The target was a cyclodeaminase/cyclohydrolase family protein from Bacillota.

Target sequence: MNLSNFMDDLRAATGAPGGGAAAAVAGAMGCALFQMVAGVTLSLPRFTEGRDKLEEIRLASERLHTRLLALADEDANAYRKVEAAFKMPRTTAAEKAQRRKSMQEAFTGATESPLRTVDACIEAMALLPGLLKYGNPNAITDIAVGFLMLDAAVCGAAMNAEINLGSIKDEEFKTASSRALESARKQAEGHRPQLSAAMEQAGLQPLK

Starting nanobody, numbered sequentially along the chain: EVQLVESGGGLVQAGGSLRLSCVASGITVASAVLAWYRQPPGNERDWVATIRGRLIDYADSVKGRFTVSRDNAKNTLYLQMNSLEPEDTATYYCWDDIEEIWGQGTLVTVSS

Modelled complex:
């Protein structure tokens, strides 16, 4: 993904990529920072403790970074499927039925994409304790920025999932999705005290 | 219970304008797939426009003259009708595509 091209597409008056794609890219940036911190720490021989854990974090961060960039494209494609279904013909009873079916499939796909973004970001946030424990203390601001990018991604992708749920008939899917989003938001929030404590130990203002 | 209540219909001269409202309850207009339909006297209901998020689609016969909009705070869908013609005479209905619910309708009469 070329950043300049993505930003031009994002700011264009077309609607895709949009906020869901932007949230996935924010998450990818968060992962990139986590990967960088793990890698820089491993490149320094003086950091001897937890090197196996740091290598796990580096590899997980790399995988999640790549996945989140793919999810940005997936989100844009899901939106285009909603557009296509929205414009299907509706003259005959058969056309109306097919359009309604296609709309439900497209809305489901458009909800699943941001749900996957949330899941990937929550998985990435789970790397935070190991980074705080074993990562180079001089990289605390990069860890904090990485977490804030992931938190913005979770909040943004959650909003995109929630708005689509109002368009979906499948009550089991809606209930499961809402519960997953509530759980994810609590997990994301649960990391903030540990990060704030580490920031204070480094002489920085805690998260608000 | 989902309800849709249209208002704003009336008598207007050709070339005139009218704004219809559809107040929703039991659903959130911001996330709904909502439409305007109209039923000319003695005819079937014809699709006028559909809105979902930023997506808006219009029937060819109303493009450029009619505009759909929403007020999320009032949970209300609007249809601004400009350059009205006698052929626009109909009972106008609000429709929720997901819940499959009609409003009661509001009559628009365009005199020549």
């Amino acid at each position: 993904m070329n950043l300049s091209n993505f930003m031009d597409d994002l700011r264009a008056a077309t609607g895709a990529p949009g906020g869901g794609a932007a949230a996935a890219v924010a998450g990818a940036m968060g992962c990139a920072l986590f990967q960088m911190v793990a890698g820089v720490t491993l490149s320094l021989p003086r950091f001897t403790e937890g090197r196996d854990k740091l290598e796990e974090i580096r590899l997980a961060s790399e995988r999640l970074h790549t996945r989140l960039l793919a999810l940005a494209d997936e989100d844009a494609n899901a939106y285009r499927k909603v557009e296509a279904a929205f414009k299907m013909p509706r003259t005959t009873a058969a056309e109306k039925a097919q359009r309604r079916k296609s709309m439900q499939e497209a809305f489901t796909g458009a909800t699943e994409s941001p749900l996957r973004t949330v899941d990937a970001c929550i998985e990435a946030m789970a790397l935070l304790p190991g980074l705080l424990k074993y990562g180079n203390p001089n990289a605390i601001t990069d860890i904090a920025v990485g977490f804030l990018m992931l938190d913005a991604a979770v909040c943004g992708a959650a909003m995109n999932a929630e708005i689509n749920l109002g368009s979906i008939k499948d009550e089991e899917f809606k209930t499961a999705s809402s519960r997953a989003l509530e759980s994810a938001r609590k997990q994301a929030e649960g990391h903030r005290p540990q990060l704030s404590a580490a920031m204070e130990q480094a002489g920085l203002q805690p998260l608000k | 219970e989902v309800q849709l209540v249209e208002s704003g219909g009336g008598l207007v001269q050709a070339g005139g304008s009218l704004r219809l409202s559809c107040v929703a309850s039991g659903i959130t207009v911001a996330s709904a797939v909502l439409a305007w339909y109209r039923q000319p006297p003695g005819n079937e209901r014809d699709w006028v426009a559909t809105i979902r998020g930023r997506l808006i689609d219009y029937a060819d016969s109303v493009k450029g003259r009619f505009t759909v909009s929403r007020d999320n705070a009032k949970n209300t869908l609007y249809l601004q009708m400009n350059s009205l013609e006698p052929e626009d005479t109909a009972t106008y209905y609000c429709w929720d595509d997901i819940e499959e619910i009609w409003g009661q309708g509001t009559l628009v009469t365009v005199s020549s």

All structures and binding effects here were predicted by computation, and none was measured.

Trial 1 swapped E99W in the nanobody's CDR3, and predicted affinity increased. The glutamate had made no lasting contact, whereas tryptophan rested against target K169, probably using the lysine's hydrocarbon stem as a packing surface. This became the parent sequence.

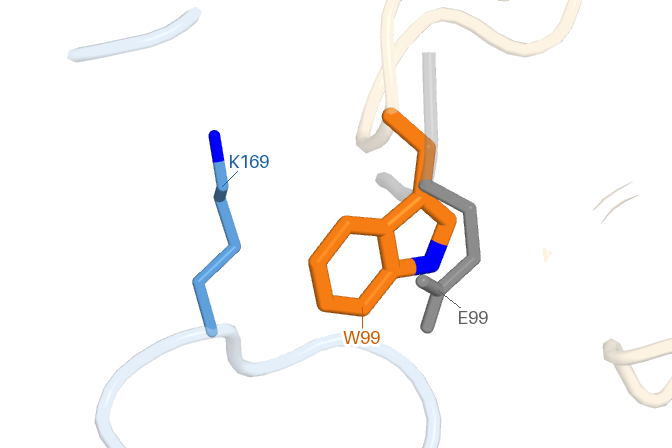
E99W beside target K169, with the old side chain in gray, the new one in orange and target residues in blue. Here and below, any dashes link polar atoms that lie close in one sampled model; the discussion ignores those that don't recur across predictions.

Trial 2 combined L55H in CDR2 with E100Q in CDR3, and predicted affinity was far lower. Leucine had lain against target E83 and F86, and glutamate against target R100. The variant could not be placed reliably, so its contacts were unknown and neither swap could be singled out. Both were dropped.

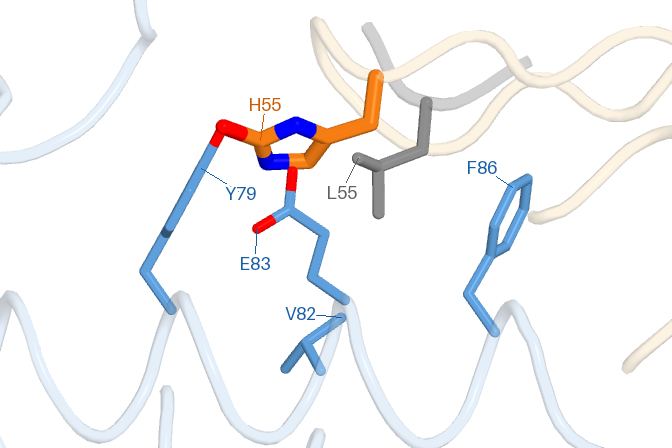
L55H with target Y79, V82, E83 and F86.

In trial 3, T50S in CDR2 was computed to be favorable and was kept. Like threonine, serine packed against target F86 and hydrogen-bonded to target R90. Meanwhile binder D97 gained contact with target M103 and lost its salt bridge to R100. The contacts gave no clear explanation, though a hydroxyl without the neighboring methyl may have fitted more easily.

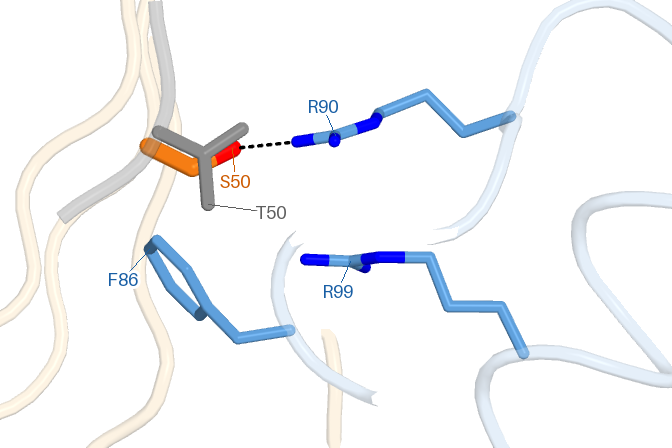
T50S with target F86, R90 and R99.

Trial 4 made two CDR3 swaps, D97Y and I98Y, and was expected to be a much weaker binder. Aspartate had paired with target R99 and touched M103, while isoleucine had sat against target S167 and K169. No trustworthy pose emerged, leaving lost charge and added bulk as possible causes. The parent sequence stayed.

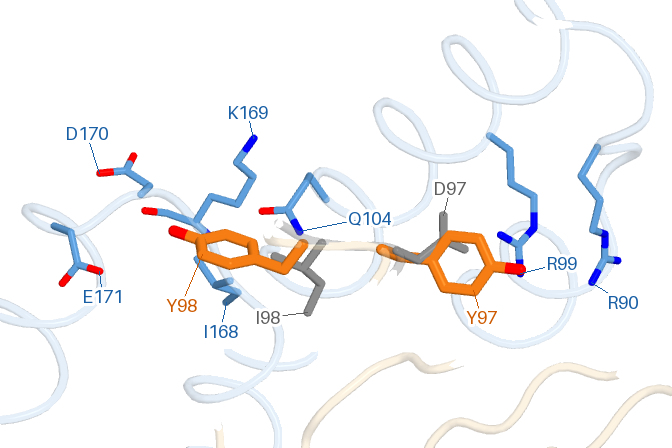
D97Y and I98Y laid onto the earlier design's pose, near target R90, R99, Q104 and K169.

Trial 5 paired I56R in CDR2 with D97S, and predicted affinity decreased, so neither was kept. Position 56 only grazed target F86 with either residue. Serine merely brushed target R99 and R100, giving up aspartate's R99 salt bridge and M103 packing, and binder I98 lost contact with target S167. Removing the acid was a plausible cause, but it was not tested alone.

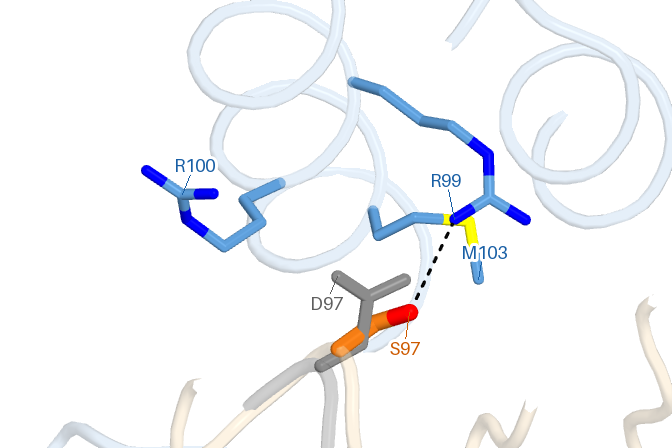
D97S with target R99, R100 and M103.

For trial 6, S31Y in CDR1 with D97E, predicted affinity was higher. Tyrosine kept serine's contact with target I163 but lost the G166 packing and the backbone hydrogen bond to S167. Glutamate preserved the target R99 salt bridge while leaving M103.

Binder R52 also lost its hydrogen bond to target S167, but binder W99 gained one to the target G166 backbone, and binder E100 formed a salt bridge with target K169. A better-seated CDR3 may have outweighed the losses. Both swaps entered the parent sequence, with no way to divide the credit.

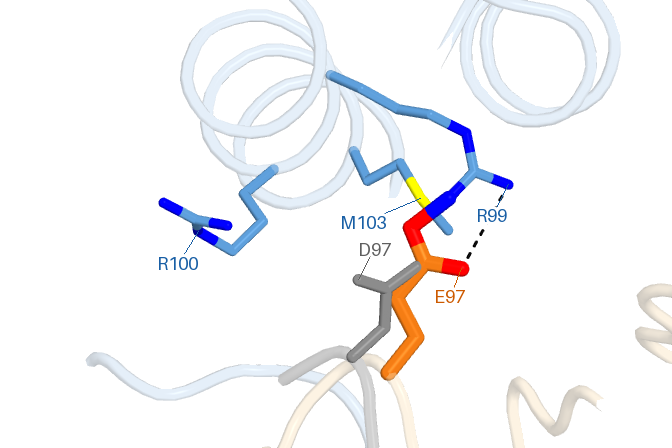
D97E with target R99, R100 and M103.

Trial 7 introduced L55T and I98L, and predicted affinity decreased sharply. The shorter threonine kept target F86 but no longer touched E83. Leucine at 98 retained target S167 and the backbone hydrogen bond to K169, but lost packing against F107 and K169. Binder W99 lost its bond to target G166, although binder Y31 gained a backbone bond to target S167. Poorer packing at either site could have mattered, and the pair was discarded.

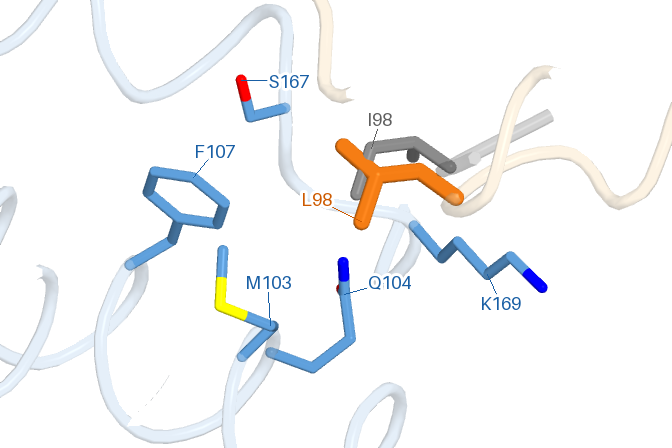
I98L with target M103, F107, S167 and K169.

Trial 8, V33S in CDR1 with R54L in CDR2, was expected to be a stronger binder. Valine had packed against target F86 and F107, while serine only skimmed M103 and F107. Leucine gave up arginine's hydrogen bond to the target G15 backbone and lightly touched G15 and Y79. Binder R52 regained its bond to target S167, and binder I98 lost packing on target K169. These mostly thinner contacts did not explain the gain. Both swaps were carried forward.

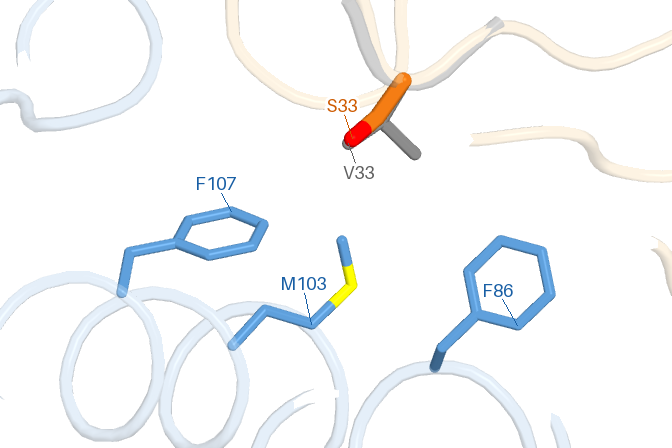
V33S with target F86, M103 and F107.

Trial 9 tried S50M alone, which was computed to be strongly unfavorable and was dropped. Methionine still lay against target F86, but serine's hydrogen bond to target R90 was gone. This suggested that the site suited a small polar group better than a long hydrophobic one.

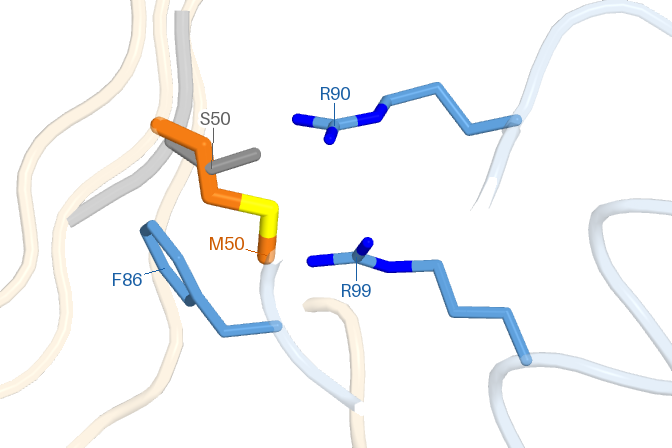
S50M with target F86, R90 and R99.

With L55R in trial 10, predicted affinity was much lower. Arginine traded leucine's packing on target E83 and F86 for an E83 salt bridge, but brought its positive charge close to target K87. Binder S50 lost target F86, and binder R52 lost target F107 and its hydrogen bond to N164. Binder S33 and E97 picked up target F86, and E97 paired with target R90. Repulsion and disturbed CDR2 packing probably outweighed those gains, and leucine stayed.

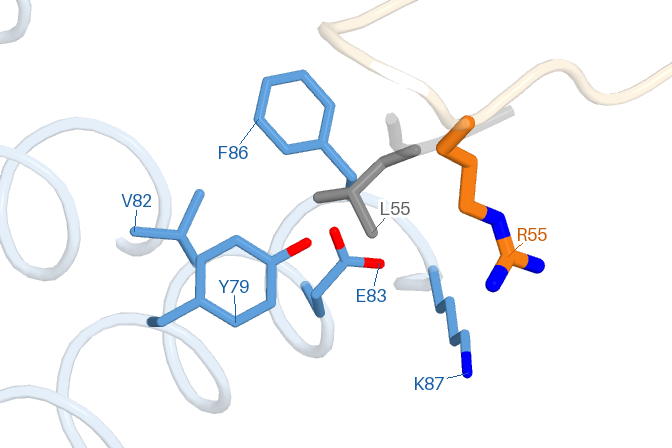
L55R with target Y79, V82, E83, F86 and K87.

Trial 11 combined S50T with L54G, and predicted affinity decreased greatly. Threonine reproduced serine's contacts with target F86 and R90, while glycine lost leucine's faint touch on target G15 and Y79. Such small differences hardly accounted for the result, though glycine may have loosened the loop. Neither swap was kept.

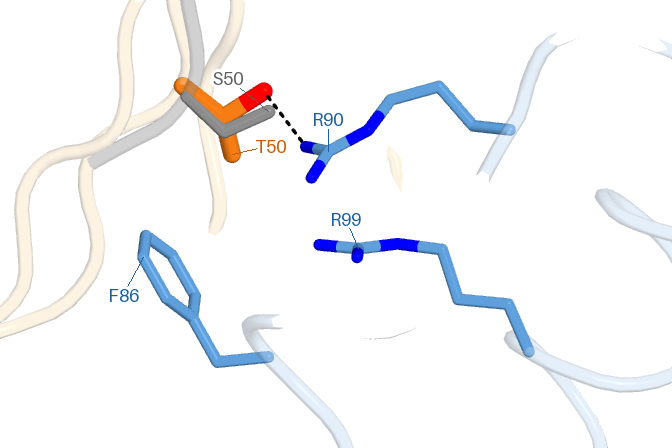
S50T with target F86, R90 and R99.

The single swap S33R in trial 12 gave what was expected to be a far weaker binder. Serine had made only glancing contact with target M103 and F107, and the variant had no dependable pose. Since valine had also been accommodated here, this hydrophobic patch may have lacked room for a long, charged side chain. The parent sequence was unchanged.

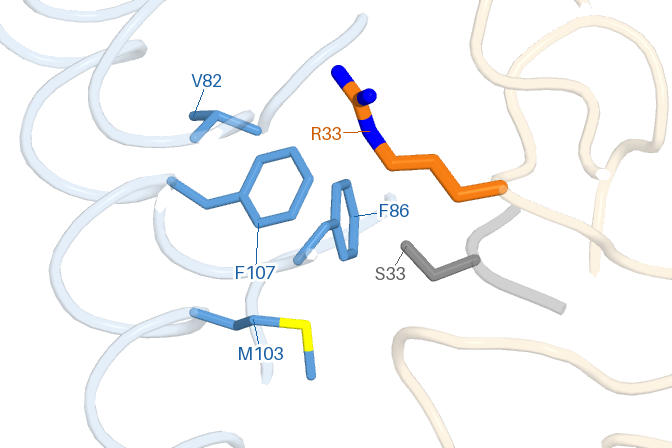
S33R with target V82, F86, M103 and F107.

In trial 13, I51E in CDR2 with I98K was computed to be highly unfavorable. Position 51 scarcely reached target F86 before or after. Lysine kept isoleucine's target S167 contact and K169 backbone bond, and added K169 packing and a bond to the G166 backbone. However, it lost target F107 and approached the positive target K174.

Binder W99 lost both target G166 and K169, and binder R52 lost target N164, while binder L55 gained target V82. Lysine may have displaced its tryptophan neighbor, but I51E could also have contributed. Both were rejected.

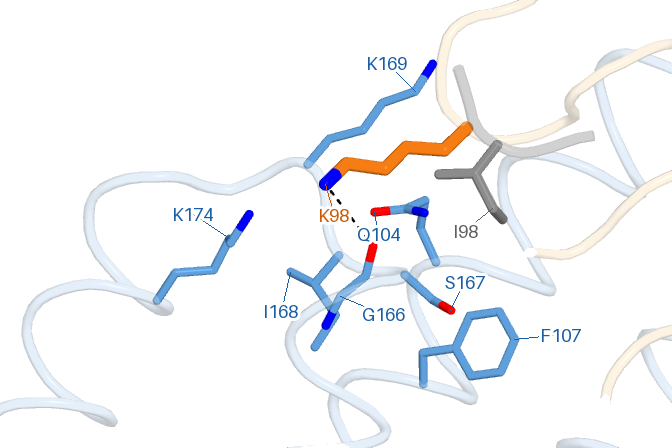
I98K with target F107, G166, S167, K169 and K174.

Trial 14 restored two starting residues through S50T and L54R, and predicted affinity was far lower. Threonine again held target F86 and R90. Arginine packed on target G15, which leucine had only grazed, without recovering its earlier hydrogen bond. Binder E97 added packing against target R99 and M103. The contacts left the decline unexplained, and the parent sequence stayed.

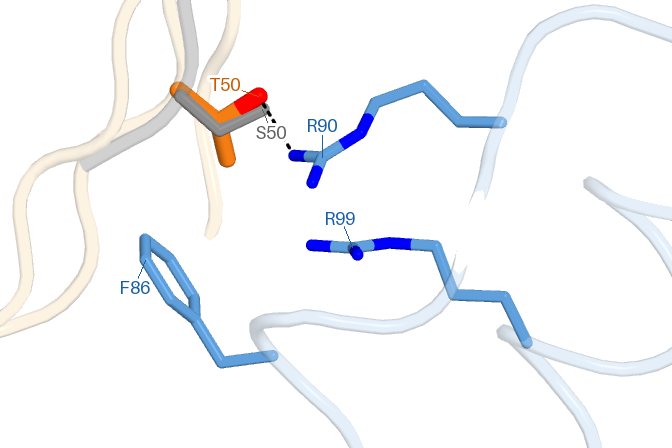
S50T with target F86, R90 and R99.

Trial 15 paired S50T with L55I, and predicted affinity decreased steeply. Position 50 kept its contacts, and isoleucine extended leucine's packing from target E83 and F86 to Y79 and V82. Binder S33 gained target F86, and binder E97 paired with target R90. The wider contact did not explain the loss. Threonine at 50 had also fared worse alone, so isoleucine could not be blamed separately. Both were dropped.

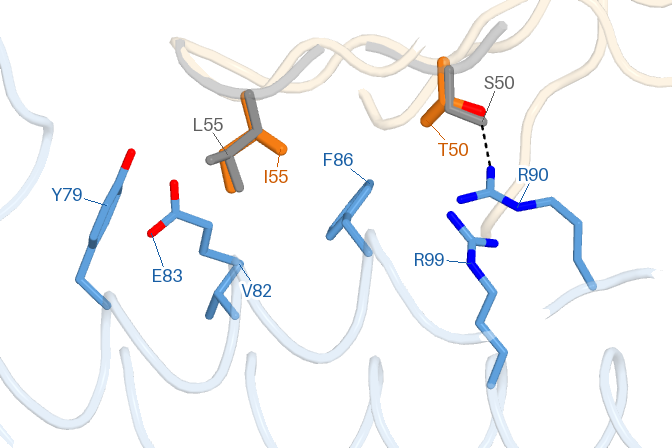
L55I and S50T with target Y79, V82, E83, F86 and R90.

The best design came from trial 8 and carried S31Y, V33S, T50S, R54L, D97E and E99W. Its interface was modelled with confidence, and its predicted affinity was far higher than at the start.

Final sequence: EVQLVESGGGLVQAGGSLRLSCVASGITVAYASLAWYRQPPGNERDWVASIRGLLIDYADSVKGRFTVSRDNAKNTLYLQMNSLEPEDTATYYCWDEIWEIWGQGTLVTVSS

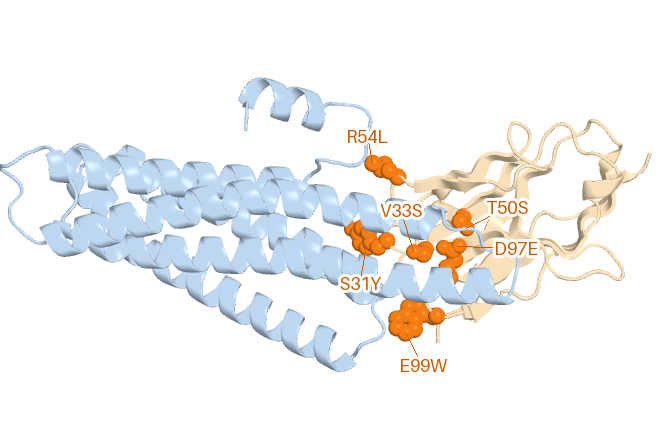
The final complex, with the target in pale blue, the binder in pale orange and side chains that differ from the start as orange spheres.

Against this target, the predictions favored a CDR2 gathered around target F86. That meant a small hydroxyl at binder 50, with serine preferred, bonding to target R90, and leucine at 55 against target E83 and F86. Binder R52, never varied, packed on target F86 and F107 and bonded to N164 and S167. Binder W47, D57 and Y37, also untested, met target R90 or K96, and binder Y31 lay against target I163.

In CDR3, the predictions favored acids facing the target's basic residues, with binder E97 at target R99 and binder E100 at target R100 and K169. Between them, isoleucine at 98 packed on target F107 and S167, and tryptophan at 99 met target G166 and K169.

The clearest things to avoid were methionine at binder 50 and arginine at 33 or 55, each strongly unfavorable alone in the predictions. Removing the acid at 97 or replacing I98 also fared poorly, though only in paired swaps. Extra contacts were no guarantee of higher predicted affinity, especially when they brought a positive charge near target K87 or K174.